Engineer: The target is a DUF371 domain-containing protein from Nitrososphaerota: MICEVSFRGHDCIRSNHERTVEVTTGSDLTPAGDCILGVGASAGCAGLPAGIREALRRPGARVRCTFEAGGHSFTVSGHGDPGLVLSDPHDIVLRRSSFICPRTMAVRCDKASDMAPRGMVRALREPGAGGRLVISVD

The starting binder is a nanobody: EVQLVESGGGLVQPGRSLTLSCAASGFTVSDYYMGWYRQAPGKQRELVAAIDTRDTVYADSVKGRFTISRDNAKNSIYLQMNSLRPEDTALYYCAREDIIDFVVNLVWGQGTQVTVSS

Where does it sit?

Analyst: Mainly against the target's Arg95 and the following loop, which includes Ser97, Ser98, Phe99, Cys101 and Arg103. It also reaches target Glu18, Arg19 and Arg108. Numbering is sequential along each chain, with no antibody scheme. The structures and binding effects are a prediction model's plausible estimates, and none is measured.

Engineer: Call the best design so far the template. The first variant combines Y33F in CDR1 and D52N in CDR2. Binder Tyr33 lies against target Ser97, Ser98 and Phe99, while binder Asp52 forms a salt bridge with target Arg95, hydrogen-bonds to Ser97 and touches Phe99. Is predicted binding increased, decreased or unchanged?

Analyst: Greatly decreased. The binder cannot be placed reliably, so there are no new contacts to read. Removing the charge that pairs with target Arg95 is a plausible cause, but the edits are not separated.

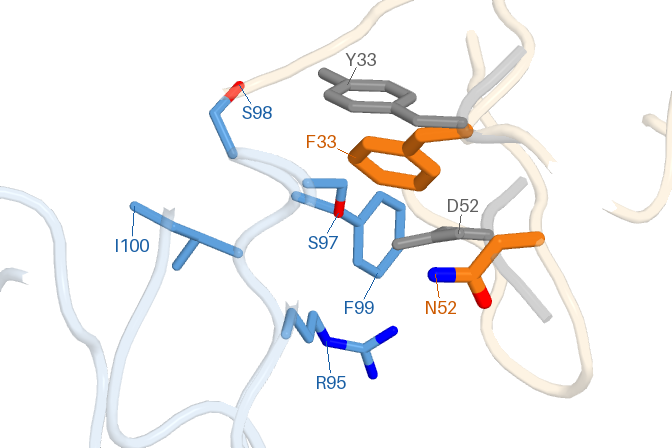
Y33F and D52N overlaid on the template's pose, with old side chains gray, new ones orange, and target Arg95, Ser97, Ser98 and Phe99 blue. Here and below, any dashes link polar atoms that lie close in one sampled model; the text follows the consensus of the predictions, so the two can differ.

Engineer: Next come A50L in CDR2 and E97T in CDR3. Binder Ala50 rests on target Phe99. Binder Glu97 touches target Ser97 and Ser98, hydrogen-bonding to the latter's side chain and backbone. Is this variant worse than the template?

Analyst: Yes, it is predicted to be far worse, with no dependable binding orientation. Leucine may crowd the phenyl ring, or threonine may be too short for those hydrogen bonds, or both.

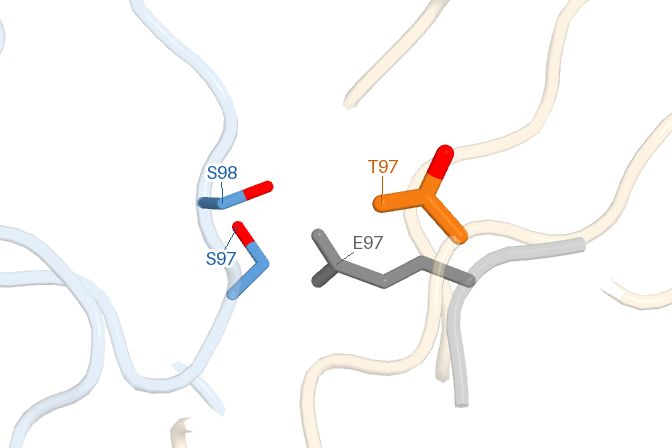
E97T overlaid on the template's pose, beside target Ser97 and Ser98.

Engineer: Take Y33A with T56S. Binder Tyr33 lies along target Ser97 to Phe99, and binder Thr56, in CDR2, only grazes Phe99. Does the pair hurt or help?

Analyst: It helps in the prediction, and this variant becomes the template. Binder Ala33 just brushes target Ser97, and binder Ser56 still grazes target Phe99. The tyrosine's bulk may be awkward against this loop, but the contacts show no clear source of gain, and neither edit can take sole credit.

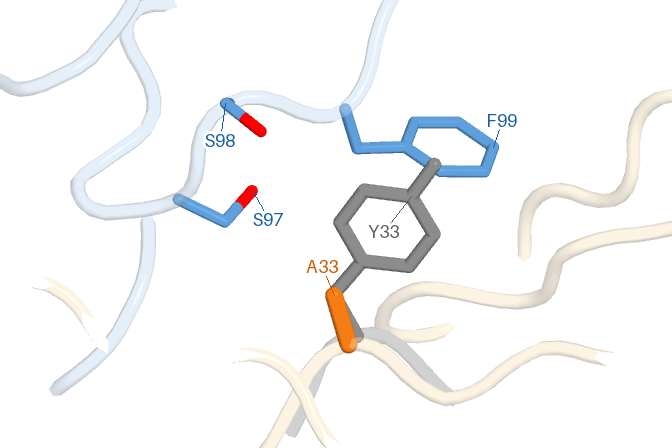
Y33A beside target Ser97, Ser98 and Phe99.

Engineer: Now D52Y with F102E. Binder Asp52 engages target Arg95, Ser97 and Phe99. Binder Phe102, in CDR3, leans on target His79 and makes a backbone hydrogen bond to target Arg108. A gain or a loss?

Analyst: Seemingly a large loss, and the model finds no convincing placement. Tyrosine cannot keep the salt bridge, and glutamate puts a charge where a nonpolar ring was. This pair alone cannot tell us which matters.

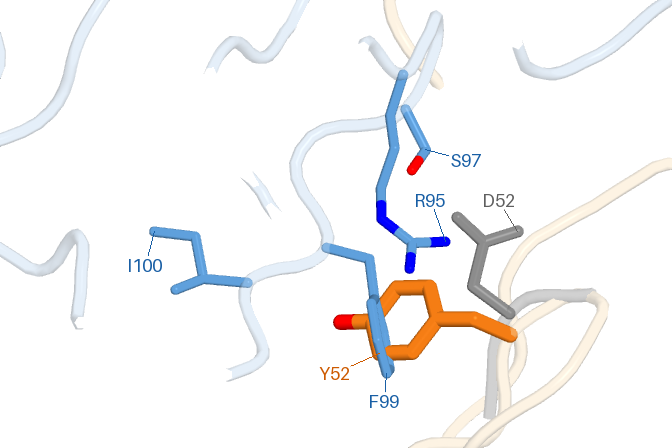
D52Y from the paired edits, overlaid on the template's pose near target Arg95, Ser97, Phe99 and Ile100.

Engineer: What is the expected outcome of D52Y alone, replacing that same partner of target Arg95?

Analyst: Probably much diminished binding, again without a trustworthy pose. So this edit is enough to cause a large loss without F102E. The likely reason is that a bulky neutral ring cannot stand in for a compact carboxylate serving both target Arg95 and Ser97.

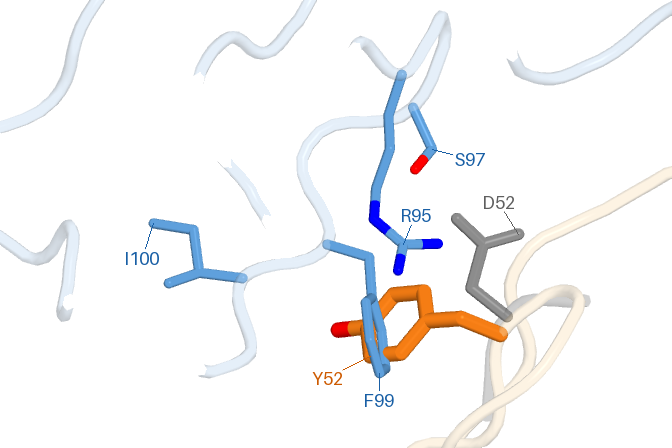
D52Y overlaid on the template's pose near target Arg95, Ser97, Phe99 and Ile100.

Engineer: Binder Asp31, in CDR1, sits close to target Glu18 and makes a backbone hydrogen bond to target Arg19. What's the outcome of D31S?

Analyst: A predicted improvement, carried into the template. Binder Ser31 keeps the backbone bond and adds a hydrogen bond to target Glu18. A small neutral hydroxyl probably turns repulsion between two acids into a favorable contact.

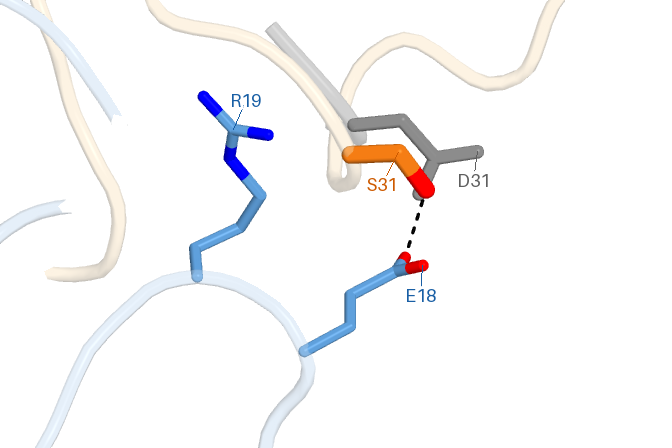
D31S beside target Glu18 and Arg19.

Engineer: F102S replaces the binder residue that rests on target His79 and bonds through its backbone to target Arg108. Classify the predicted binding as increased, decreased or unchanged.

Analyst: Increased, so F102S joins the template. Binder Ser102 loses the histidine contact and keeps the backbone bond, which needs no ring. The aromatic contact appears dispensable, though the contacts do not explain why removing it helps.

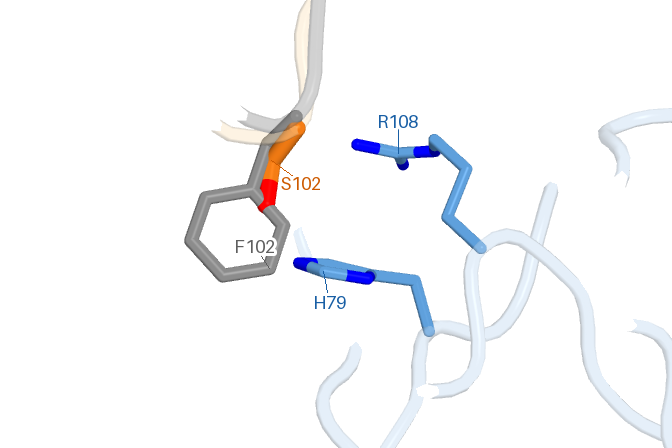
F102S beside target His79 and Arg108.

Engineer: Consider A50Y with D52Y. Binder Ala50 and Asp52 both touch target Phe99, and the aspartate also holds target Arg95 and Ser97. Is this variant worse than the template?

Analyst: Yes, far worse in the model, which settles on no reliable arrangement. The second tyrosine fails to rescue D52Y. Since that edit is already damaging alone, this says little about what binder position 50 tolerates.

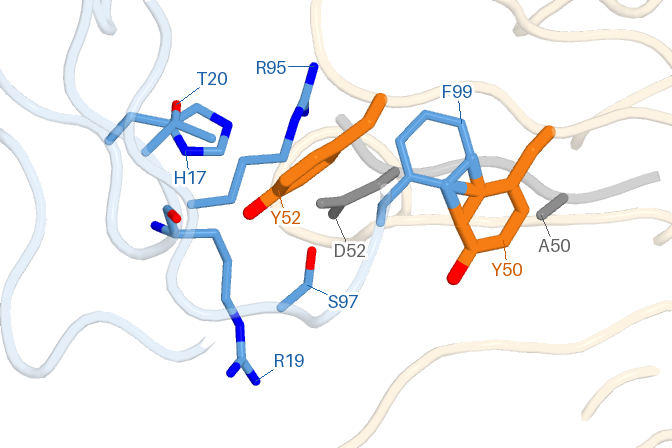
A50Y and D52Y among target His17, Arg19, Thr20, Arg95, Ser97 and Phe99.

Engineer: In the template, binder Arg54 in CDR2 forms a salt bridge with target Glu22 but also lies near the positive target Arg103. Does R54L hurt or help?

Analyst: It is predicted to hurt. Binder Leu54 has no consistent contact with the target. The edit removes an attraction and a repulsion together, and the attraction is apparently worth more.

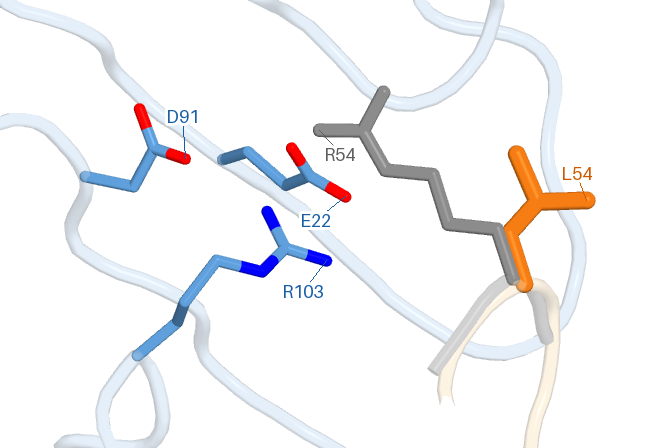
R54L with target Glu22, Asp91 and Arg103.

Engineer: In CDR3, take I99F with S102R. Binder Ile99 nestles against target Ser97 and Arg108, and binder Ser102 has its backbone bond to that arginine. A gain or a loss, in your view?

Analyst: Seemingly a large loss in predicted binding. Binder Phe99 touches target Arg108 but no longer Ser97. Binder Arg102 loses the backbone bond and only skims target Arg108, while binder Thr53 gains contact with target Thr20. Extra bulk or a positive charge near the target arginine may unsettle CDR3, but neither edit is isolated.

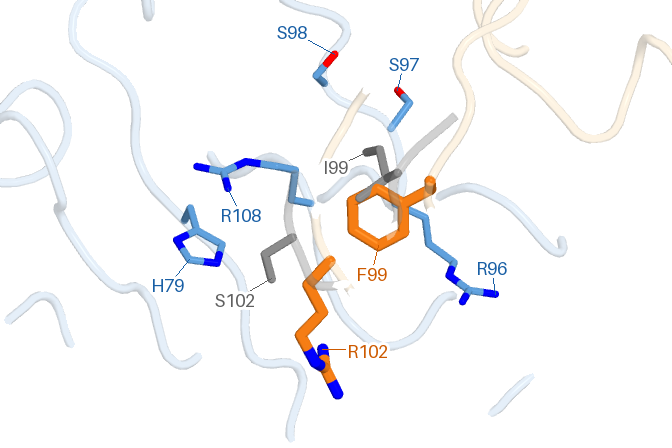
I99F and S102R with target His79, Arg96, Ser97, Ser98 and Arg108.

Engineer: Binder Thr53, in CDR2, sits against target His17 and Arg19. What is the expected outcome of T53D?

Analyst: Probably unchanged binding, so the template keeps threonine. Binder Asp53 touches and hydrogen-bonds to target His17 and Thr20, and binder Asp52 gains a salt bridge with target Arg19. The cost of stripping water from a new carboxylate may cancel those gains.

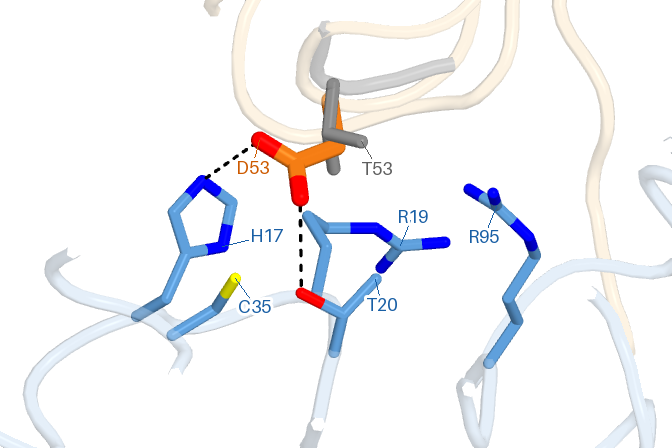
T53D among target His17, Arg19, Thr20, Cys35 and Arg95.

Engineer: Binder Glu97 lies against target Ser97 and hydrogen-bonds to the side chain and backbone of target Ser98. What's the outcome of E97H?

Analyst: A large predicted reduction, leaving the binder's position uncertain. Histidine is polar, but its ring probably cannot match the reach and geometry of glutamate's oxygens as hydrogen-bond acceptors.

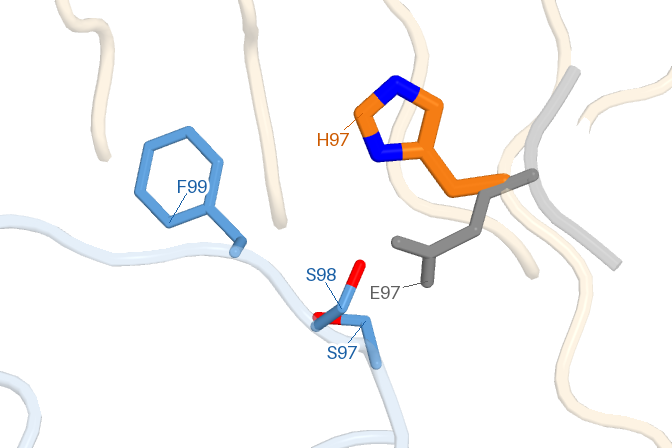
E97H overlaid on the template's pose, beside target Ser97, Ser98 and Phe99.

Engineer: Binder Ser31 hydrogen-bonds to target Glu18 and, through its backbone, to target Arg19. With S31W, is predicted binding increased, decreased or unchanged?

Analyst: Decreased. Binder Trp31 makes both bonds and also presses against target Glu18, while binder Thr53 gains a hydrogen bond to target Arg95. These contacts do not explain the loss. Perhaps a large, mostly nonpolar ring is a poor match for this charged loop.

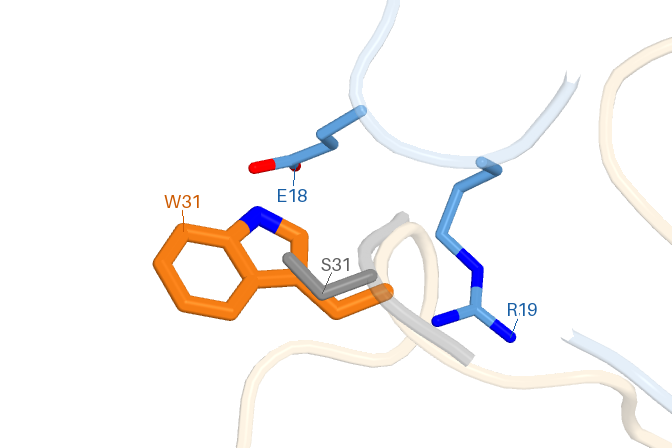
S31W beside target Glu18 and Arg19.

Engineer: Now S31T with D52E. Binder Ser31 bonds to target Glu18 and Arg19, and binder Asp52 meets target Arg95, Ser97 and Phe99. Is this variant worse than the template?

Analyst: Yes, it is computed to be worse. Binder Glu52 keeps the aspartate's contacts. Binder Thr31 keeps the backbone bond but touches target Glu18 without hydrogen-bonding to it. Elsewhere, binder Ser102 loses its bond to target Arg108, and binder Val104 loses contact with the same residue. Either larger side chain might nudge the binder enough to loosen CDR3.

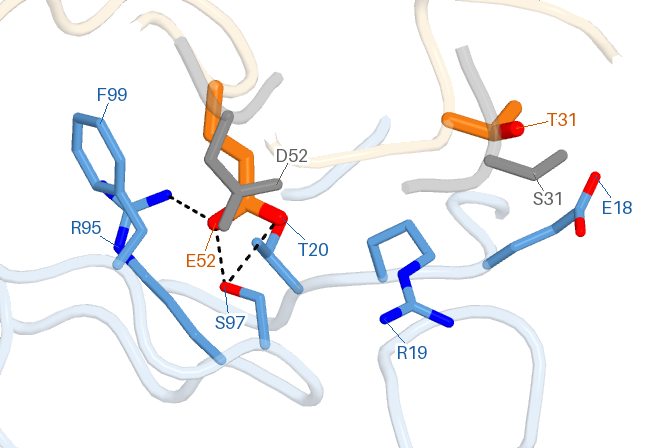
S31T and D52E with target Glu18, Arg19, Arg95, Ser97 and Phe99.

Engineer: Binder Asp55, in CDR2, forms salt bridges with target Arg95 and Arg103 and fits against Arg95, Phe99 and Cys101. Does D55N hurt or help?

Analyst: It hurts badly in the prediction, and the pose shifts. Binder Asn55 hydrogen-bonds to target Asp91 and touches Arg103, with neither salt bridge. Binder Ser31 loses its bond to target Glu18, and binder Asp52 leaves target Ser97 and Phe99 while gaining a bridge to Arg103. Binder Ala33 and Arg54 pick up target Phe99 and Ile36, respectively. Asparagine is nearly the size of aspartate, so the charge probably anchors the original pose.

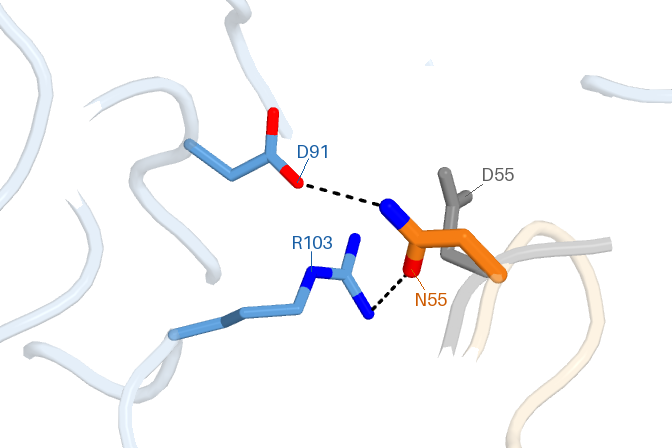
D55N with the template binder overlaid on the new pose, beside target Asp91 and Arg103.

Engineer: E97L replaces the binder glutamate that touches target Ser97 and hydrogen-bonds to Ser98. A gain or a loss?

Analyst: Seemingly a large loss, with no credible modelled placement. Leucine's side chain cannot hydrogen-bond. Together with E97H and the pair containing E97T, this suggests that target Ser98 needs well-placed acceptors, and that filling the space is not enough.

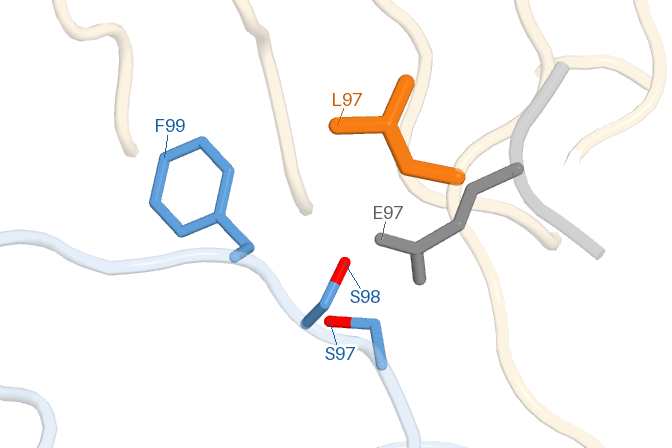
E97L overlaid on the template's pose, beside target Ser97, Ser98 and Phe99.

Engineer: Back to binder Asp55, which bridges target Arg95 and Arg103 next to Phe99 and Cys101. What is the expected outcome of D55E?

Analyst: Probably diminished binding. Binder Glu55 keeps both bridges and touches target Phe99, but loses the close fit against target Arg95 and Cys101. Binder Arg54 also loses its bridge to target Glu22 and its proximity to Arg103. Retaining the charge likely makes this milder than D55N, while the extra length disturbs the surroundings.

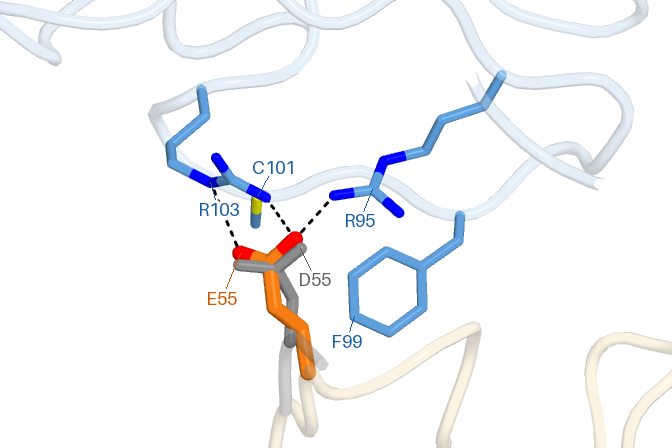
D55E among target Arg95, Phe99, Cys101 and Arg103.

Engineer: And what's the outcome of D55T, replacing the same aspartate between those target arginines?

Analyst: A large predicted reduction. Binder Thr55 still touches target Phe99 and Cys101 and hydrogen-bonds to Arg103, and binder Asp52 gains a bridge to target Arg19. Both salt bridges from position 55 are gone, however, and neutral contacts apparently cannot replace them.

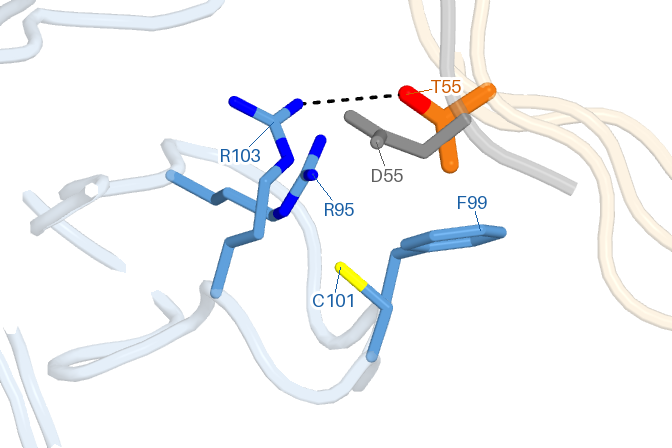
D55T among target Arg95, Phe99, Cys101 and Arg103.

Engineer: Which design ranks best overall?

Analyst: The template carrying D31S, Y33A, T56S and F102S. Its predicted binding is far better than the starting design's, and its interface is modelled with confidence. Its sequence is: EVQLVESGGGLVQPGRSLTLSCAASGFTVSSYAMGWYRQAPGKQRELVAAIDTRDSVYADSVKGRFTISRDNAKNSIYLQMNSLRPEDTALYYCAREDIIDSVVNLVWGQGTQVTVSS

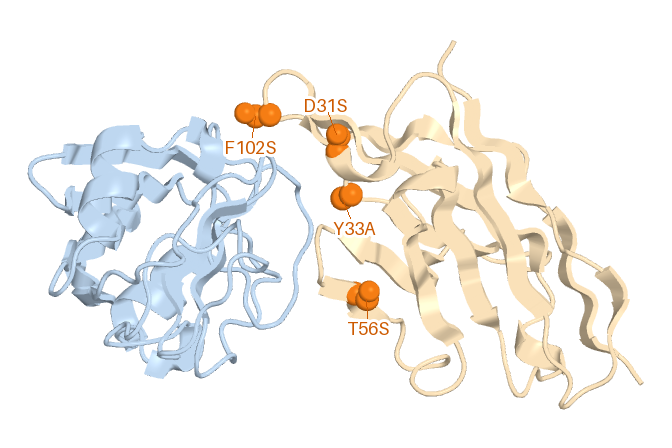
The whole final complex, with the target pale blue, the binder pale orange and side chains that differ from the start as orange spheres.

Engineer: What does this target want from a binder?

Analyst: The predictions favor three acidic anchors on the binder: Asp52 facing target Arg95 and Ser97, Asp55 between target Arg95 and Arg103, and Glu97 bonded to target Ser98. Every variant that removes one of these charges fares far worse, and at position 55 the shorter acid is preferred.

Around them, the predictions favor binder Arg54 opposite target Glu22, a small neutral hydrogen-bond donor at binder position 31 beside target Glu18, and serine over phenylalanine at binder position 102. Binder Ala33 is favored together with Ser56. Nonpolar contact comes from binder Ala50 and Val57 at target Phe99, and from binder Ile99 and Val104 at target Arg108, though no variant isolates their worth.

They argue against neutralizing the anchors, placing an acid or a large ring beside target Glu18, and assuming that a bigger side chain with more contacts makes a better interface.